Designing a minibinder against a HEPN domain protein

The site on this target, a HEPN domain-containing protein from Pseudomonadota, poses a problem of mixed chemistry. Its helices carry several arginines and a lysine beside a small nonpolar patch, while an adjoining loop is acidic. A binder has to cover the nonpolar surface and accommodate both kinds of charge, which are costly to bury without a partner.

Target sequence: MSPDRYLDKARRALASARLLLEDGDTEGACNRAYYAMFDAAHAALLAGVPDFNTGSTKTHRGLIAALGRYLIVPGHLPDTLGRALNQVERVRLLADYTGEGIDACKARWAIQQAAEFLSQIEASISIDR

Starting binder, 63 residues folded as two helices: RRLSEAKRRLIDEYLDAWEERYDARIEEAIANGEERDEALYDRVDAEVDREVWERFREAWRRA

Modelled complex:
């Protein structure tokens, strides 16, 4: 799958997250925000790493490791993106731990993180094109 | 679902504590010669989550 197709998926997931939040589905909104970040990260890896194999990044931990190794540590992306991806993923897990779900404020925050994440990755890919 | 202000603050505190400890543990492992790979991140995630979750869970129950 090309970087552009991953970016298209990320944009659609982010749009869905906003609609879900408007509809009061805070958990759905947060899940879609995370999926937007997940897909955007794959776009960055495919665009920035020659012959990158997405087989190692089907899980969150594989993806975060690859981002660190190939894009963040070398200085191509800021480390704040890796932290954002981890934090949004952690919010989803926390809802399971507490059994109380995700409130609207935290879901809105997750969407903001995903929007900034996608924006920075789009800018990064544009410069290298 | 509506959460009390105290519970909202605990969530933010958990995320901050988790991130700080997670980042520190990853960099320590790298400095000690480990590879930056999925296995490292999986191990550190589990270690930090267990450590930070126990403190959070106790505070959560009291709120």
């Amino acid at each position: 799958m090309s970087p552009d197709r991953y970016l298209d998926k990320a944009r659609r997931a982010l749009a869905s997250a906003r609609l879900l939040l408007e509809d009061g589905d805070t958990e759905g909104a947060c899940n879609r925000a995370y999926y937007a970040m997940f897909d955007a990260a794959h776009a960055a890896l495919l665009a920035g790493v020659p012959d990158f194999n997405t087989g190692s990044t089907k899980t969150h931990r594989g993806l975060i490791a690859a981002l660190g190794r190939y894009l963040i540590v070398p200085g191509h992306l800021p480390d704040t993106l890796g932290r954002a991806l981890n934090q949004v993923e952690r919010v989803r897990l926390l809802a399971d731990y507490t059994g109380e779900g995700i409130d609207a404020c935290k879901a809105r925050w997750a969407i903001q993180q995903a929007a900034e994440f996608l924006s920075q990755i789009e800018a990064s890919i544009s410069i290298d094109r | 679902r509506r959460l009390s202000e105290a519970k909202r603050r605990l969530i933010d505190e958990y995320l901050d504590a988790w991130e700080e400890r997670y980042d520190a543990r990853i960099e320590e492992a790298i400095a000690n010669g480990e590879e930056r790979d999925e296995a490292l991140y999986d191990r550190v995630d589990a270690e930090v989550d267990r450590e930070v979750w126990e403190r959070f869970r106790e505070a959560w129950r009291r709120a």

All structures and outcomes here are computed, so any statement about binding is a prediction from a modeled interface, not a measurement. Each variant is compared with the parent sequence, the best design up to that point. Replacements always refer to the binder.

1. Asp23Ala changes a first-helix residue that grazes the target's Arg83. Glu38Arg changes a second-helix residue that hydrogen-bonds to the target's Thr59 and lies against its Arg61 and Gly62. The variant scores far below the parent sequence, and the model cannot place it reliably. A positive charge beside the target's Arg61 is a plausible cause, though the replacements are not tested separately.

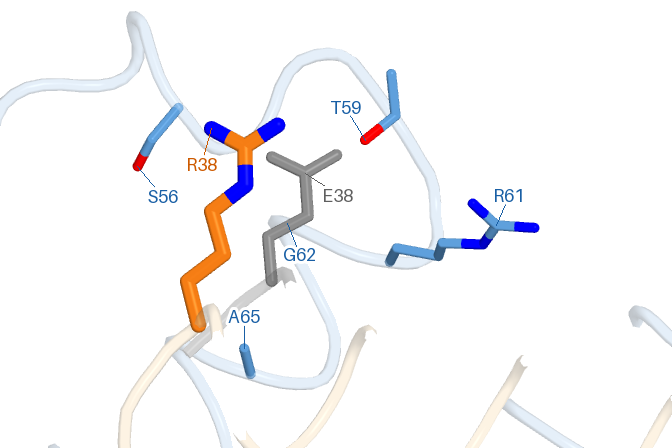
Glu38Arg near the target's Thr59, Arg61 and Gly62, with the old side chain gray, the new one orange and target residues blue. Only one of the repeated predictions is pictured each time, with dashes for its possible hydrogen bonds; some don't hold up in repeat predictions, and the text doesn't count them.

2. Trp18Asp replaces a first-helix ring resting on the target's Asn86 and Arg90, and Arg36Glu reverses the charge of a loop residue touching its Gly68, Arg69 and Val73. Together they score far below the parent sequence. No dependable complex emerges. Although both acids could complement nearby arginines, aspartate probably cannot make up for the broad surface of tryptophan.

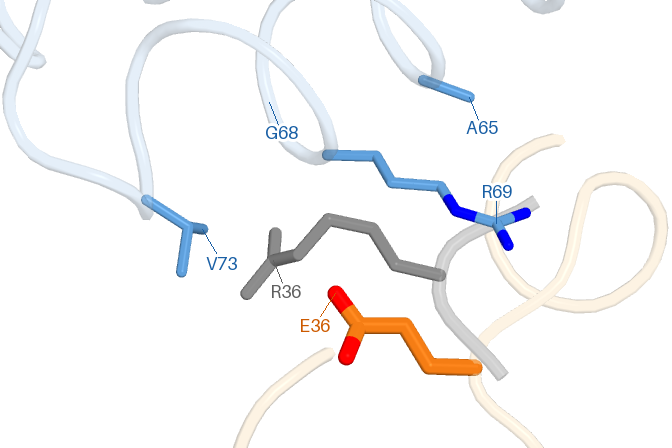
Arg36Glu overlaid on the parent's pose, near the target's Gly68, Arg69 and Val73.

3. Leu15Phe enlarges a first-helix residue that meets the target's Arg90 and Val91, while Tyr41Phe removes the hydroxyl from a second-helix ring against its Ile64 and Ala65. This pair scores far below the parent sequence, with its position on the target uncertain. The rigid ring at 15 may not fit where leucine does.

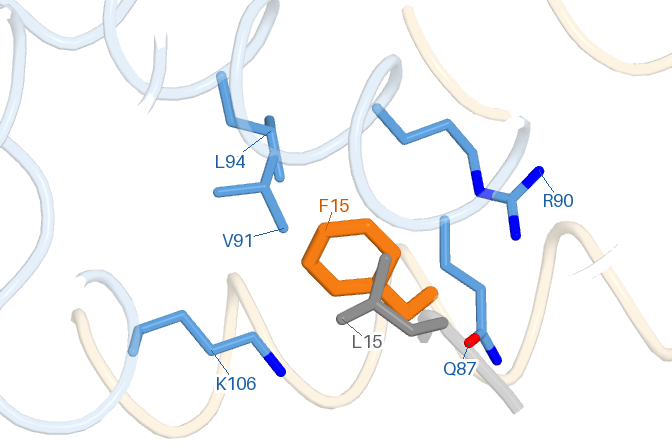
Leu15Phe near the target's Arg90, Val91 and Leu94.

4. This variant combines Lys7Met, Tyr22Phe, Asp37Gln and Glu38Ser. In the parent sequence, Lys7 forms a salt bridge with the target's Glu100, Tyr22 touches its Asn86, Asp37 brushes its Ala65, and Glu38 bonds to its Thr59. The result scores far below the parent sequence and has no trustworthy docking. Removing charged groups from both ends of the interface may be responsible.

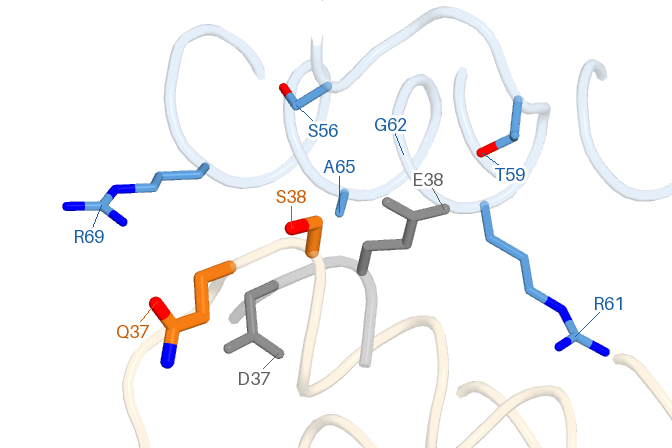
Glu38Ser and Asp37Gln near the target's Thr59, Arg61 and Ala65.

5. Glu19Asp shortens a residue touching the target's Arg83, and Glu38Ser again alters the partner of its Thr59. Asp45Trp and Asp49Met replace the second-helix acids paired with the target's Arg90, which also contact its Arg61 and Tyr97, respectively. The variant scores far below the parent sequence, and no binding mode is well defined. Nonpolar side chains here would likely leave the target's Arg90 covered but without a countercharge.

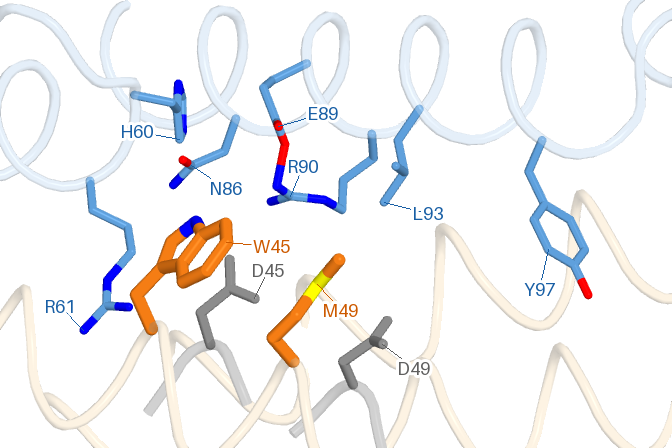
Asp45Trp and Asp49Met near the target's Arg61, Arg90 and Tyr97.

6. Leu3Phe, Tyr14Phe, Glu19Phe and Asp49Phe arrive together. On the target, Leu3 touches Glu100 and Asp103, Tyr14 lies against Arg90 and Leu94, Glu19 meets Arg83, and Asp49 bridges Arg90 and Tyr97. The combination scores far below the parent sequence and cannot be positioned with confidence. Added aromatic surface seems a poor exchange for acids facing arginines.

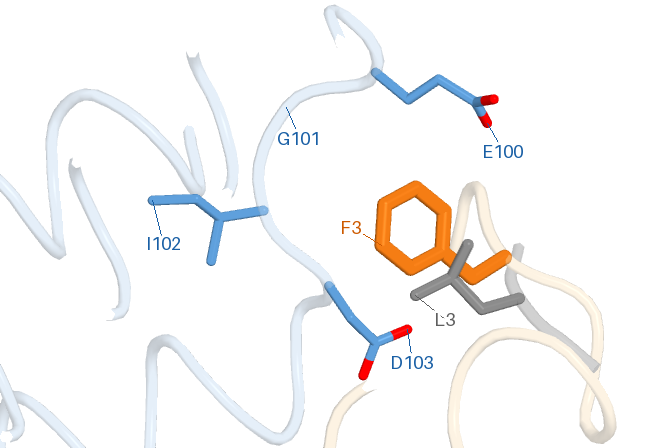
Leu3Phe beside the target's loop from Glu100 to Asp103.

7. Tyr14Gly, Trp18Tyr and Trp53Met remove or shrink rings that together cover the target's Asn86, Arg90, Leu94 and Tyr97. Glu19Arg reverses a charge facing its Arg83. This variant scores far below the parent sequence, without a credible placement. Lost packing, charge repulsion and a helix-weakening glycine could each contribute.

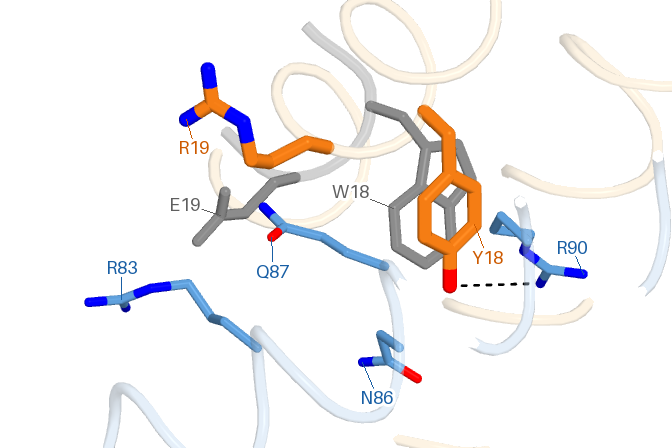
Glu19Arg and Trp18Tyr near the target's Arg83, Asn86 and Arg90.

8. Asp49Gly, on its own, removes the side chain that forms a salt bridge with the target's Arg90 and a hydrogen bond with its Tyr97. It scores below the parent sequence. Gly49 makes no lasting contact, and a new touch between binder Leu15 and target Leu94 does not compensate. The carboxylate probably matters because it serves both partners, although glycine may also loosen the helix.

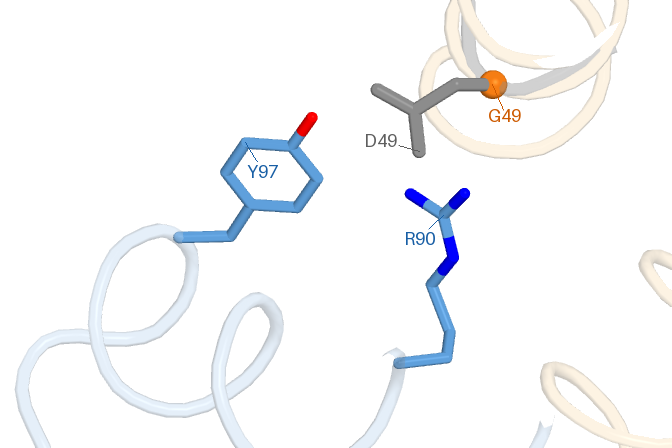
Asp49Gly near the target's Arg90 and Tyr97.

9. Leu3Ile swaps isomers near the binder's N-terminus, where leucine touches the target's Glu100 and Asp103. The variant scores about level with the parent sequence, which is retained. Ile3 keeps only the Asp103 contact, and binder Asp49 loses its packing against target Tyr97. This edge position appears to tolerate a small change of shape.

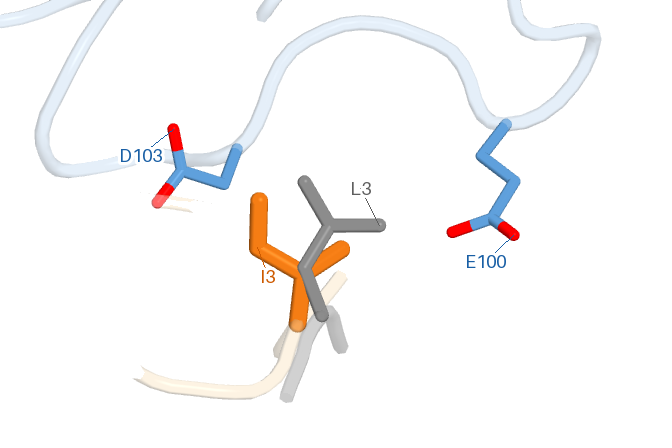
Leu3Ile near the target's Glu100 and Asp103.

10. Arg1Leu changes a residue with no persistent target contact, and Asp23Asn neutralizes one at the fringe of the target's Arg83. Arg8Phe and Asp49Pro replace the salt-bridge partners of its Asp103 and Arg90. The set scores far below the parent sequence, and the model finds no convincing complex. Besides the lost ion pairs, proline is likely to distort the second helix.

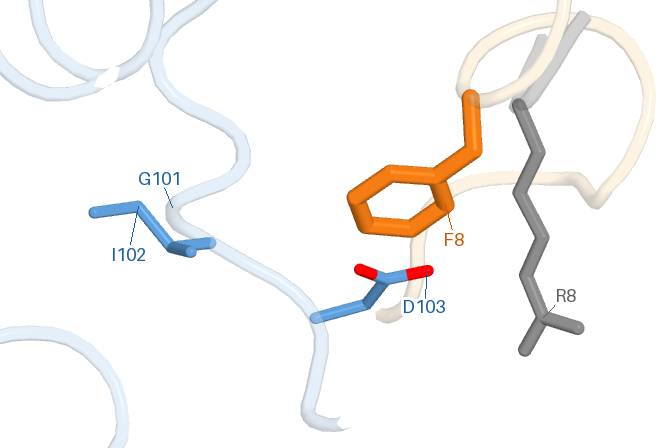
Arg8Phe overlaid on the parent's pose, near the target's Gly101, Ile102 and Asp103.

11. Asp23Glu lengthens by one methylene the acid that only grazes the target's Arg83. It scores above the parent sequence and takes its place. Glu23 now lies against that arginine and forms a salt bridge with it. With no other replacement present, the likely explanation is reach: the charge is already suitable, and the longer side chain delivers it.

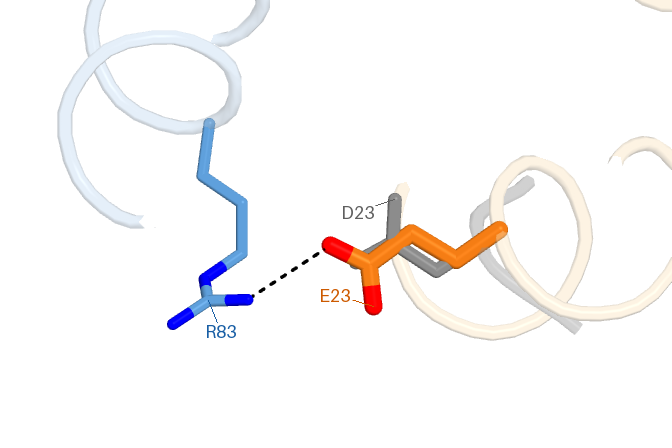
Asp23Glu beside the target's Arg83.

12. Glu19Ser shortens a residue touching the target's Arg83, and Asp42Glu lengthens one that forms a salt bridge with its Arg61. The pair scores above the parent sequence, and both are carried forward. Ser19 keeps its contact and adds a hydrogen bond to target Gln87, as does the backbone of binder Leu15. Glu42 still touches target Arg61 but loses the salt bridge. The new bonds may account for the gain, though neither replacement is isolated.

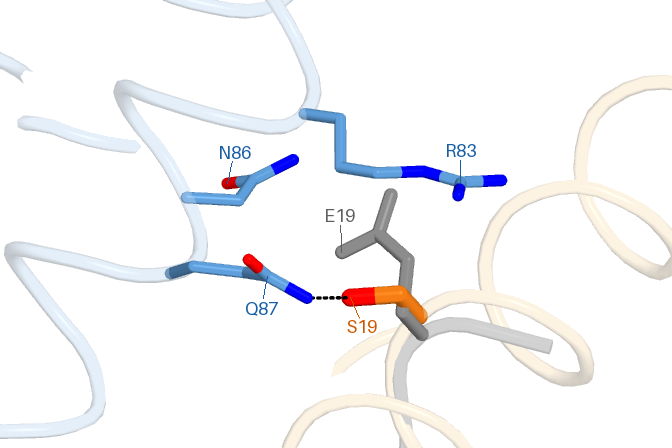
Glu19Ser near the target's Arg83, Asn86 and Gln87.

13. Asp12Glu and Asp45Glu lengthen acids paired with the target's Lys106 and with its Arg61 and Arg90, respectively. Arg36Glu alters the loop residue against its Gly68, Arg69 and Val73, and Phe56Trp enlarges a ring on its Leu94. The variant scores far below the parent sequence. Yet the salt bridges and the Leu94 contact persist, and Glu36, while losing target Val73, bonds to the backbone of target Arg69. Binder Tyr14 and Glu42 also gain polar contacts, so the contacts do not explain the drop.

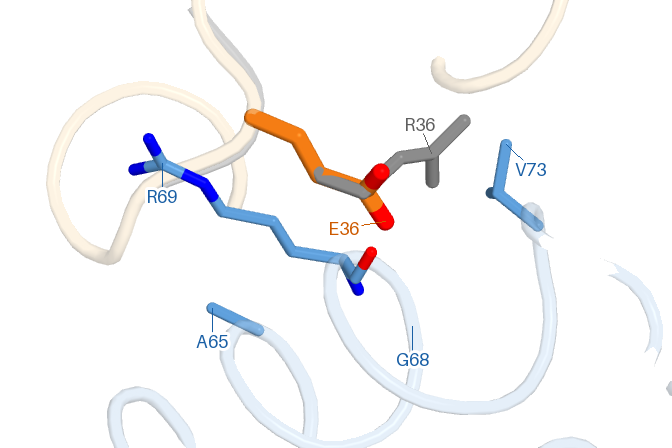
Arg36Glu near the target's Gly68, Arg69 and Val73.

14. Leu3Tyr puts a ring where leucine touches the target's Glu100 and Asp103, and Arg57Leu changes a second-helix residue that makes no regular contact. This scores below the parent sequence. Tyr3 hydrogen-bonds to the backbone of target Gly101, rests on Ile102 and Asp103, and bonds to the latter through its own backbone. Leu57 just reaches target Tyr97, and binder Arg1 and Trp60 gain hydrogen bonds. The cost is not visible in these contacts and could lie in losing the helix-friendly, charged Arg57.

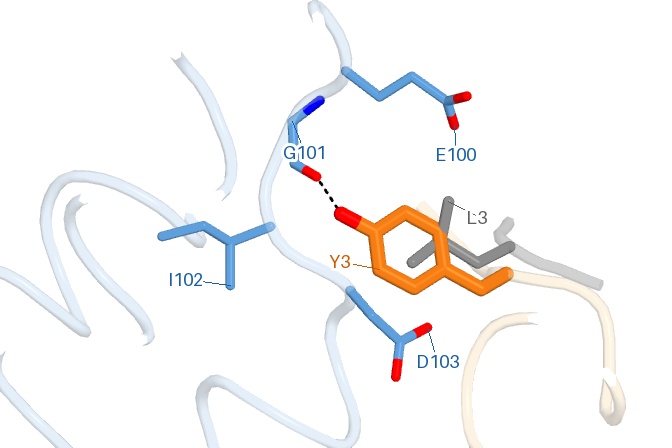
Leu3Tyr beside the target's Glu100, Gly101, Ile102 and Asp103.

15. Leu3Tyr, beside the target's acidic loop, is joined by Arg8Tyr, Asp16Thr and Glu42Trp. Arg8 pairs with the target's Asp103, Asp16 skims its Gln87, and Glu42 lies against its Arg61. The variant scores far below the parent sequence, leaving its docking unresolved. Trading charged interface residues for bulky rings may cost both complementarity and fit.

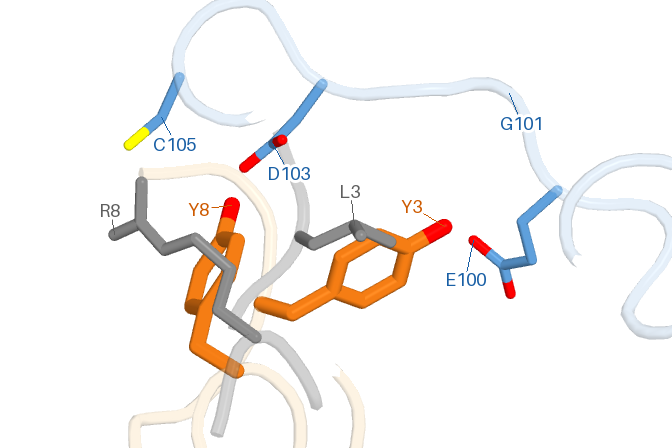
Leu3Tyr and Arg8Tyr overlaid on the parent's pose, near the target's Glu100, Gly101, Asp103 and Cys105.

16. Asp16His replaces the residue skimming the target's Gln87, and Glu35Asp shortens a loop residue with no stable target contact. Together they score below the parent sequence. Neither new side chain holds on to the target, so the contacts say little. Losing negative charge near a basic surface is one possibility.

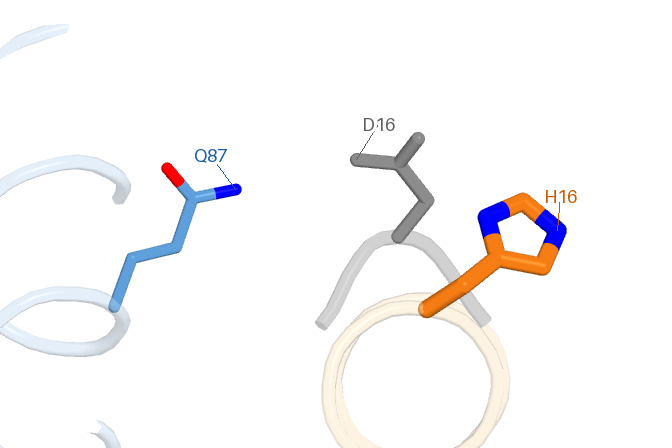
Asp16His near the target's Gln87.

17. Trp60Phe shrinks the ring near the end of the second helix that covers the target's Thr98 and Glu100. The variant scores far below the parent sequence. Phe60 retains only Thr98, and the backbone bond from binder Leu15 to target Gln87 disappears. In this sequence context, the smaller ring may let the binder shift unfavorably.

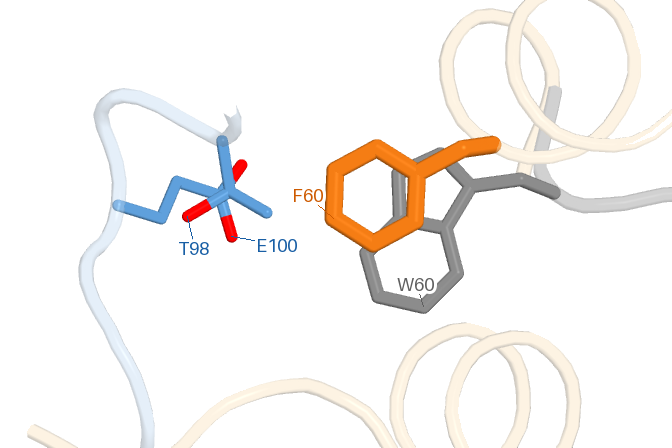
Trp60Phe near the target's Thr98 and Glu100.

18. Leu3Tyr and Trp60Phe, at positions touching the target's Glu100 and its neighbors, are combined with Ala31Glu, away from the interface, and Tyr41Asp, where the ring lies on the target's Ile64 and Ala65. The combination scores above the parent sequence, and all four replacements are kept. Tyr3 makes the same loop contacts as in variant 14, Phe60 touches target Leu94 and Thr98, and Glu31 stays clear. Asp41 keeps the old contacts and adds target Arg61, to which binder Tyr22 now hydrogen-bonds. Binder Arg8 gains target Cys105, while binder Arg36 and Phe56 lose contacts. An acid near Arg61 may help, as may Phe60 taking over Leu94 from Phe56, but no single replacement can be credited.

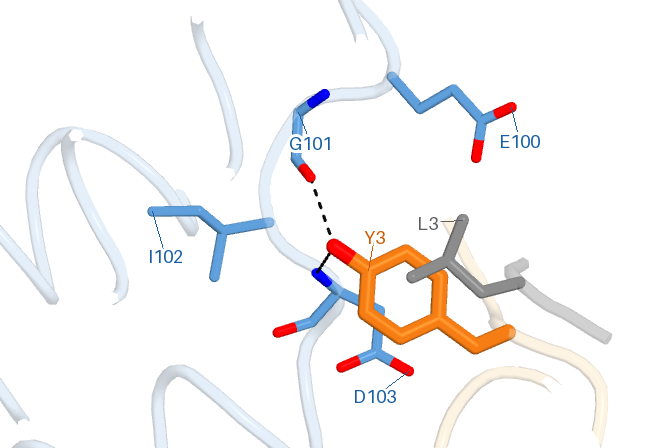
Leu3Tyr near the target's Glu100, Gly101, Ile102 and Asp103.

Variant 18 is the best design overall. It carries Leu3Tyr, Glu19Ser, Asp23Glu, Ala31Glu, Tyr41Asp, Asp42Glu and Trp60Phe, scores far above the starting binder, and has a confidently predicted interface.

Final sequence: RRYSEAKRRLIDEYLDAWSERYEARIEEAIENGEERDEALDERVDAEVDREVWERFREAFRRA

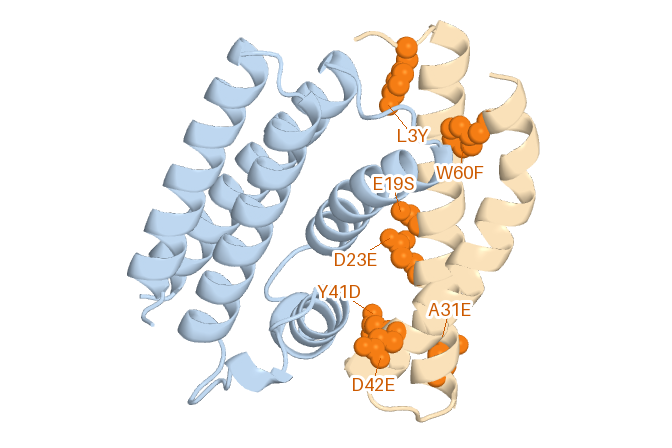
The final complex, with the target pale blue, the binder pale orange and side chains that differ from the start as orange spheres.

The predictions favor a binder that meets this target's basic residues with acids of suitable length. The clearest evidence is for binder Glu23, which reaches target Arg83, and binder Asp49, which joins target Arg90 and Tyr97. In the final model, binder Asp45 pairs with target Arg61 and Arg90, with Glu38, Asp41 and Glu42 also surrounding Arg61. Binder Asp12 pairs with target Lys106, and binder Glu35 with target Arg69. The target's Glu100 and Asp103 take the opposite charge, supplied by binder Lys7 and Arg8.

Between these charges, the models favor nonpolar and aromatic side chains at binder positions 11, 14, 15, 18, 53 and 60, covering the target's Val91, Leu94, Tyr97, Thr98 and the side chain of Arg90. A small polar residue at binder position 19 suits the target's Gln87. Tyr3 and Phe60 are supported only in the final combination, since both also appear in variants that score below their parents.

The predictions argue against removing the acid at binder position 49. Less directly, because these changes come in groups, they disfavor placing arginine opposite the target's arginines, exchanging charged partners for bulky rings, stripping the central aromatics, and putting glycine or proline in the interface helices.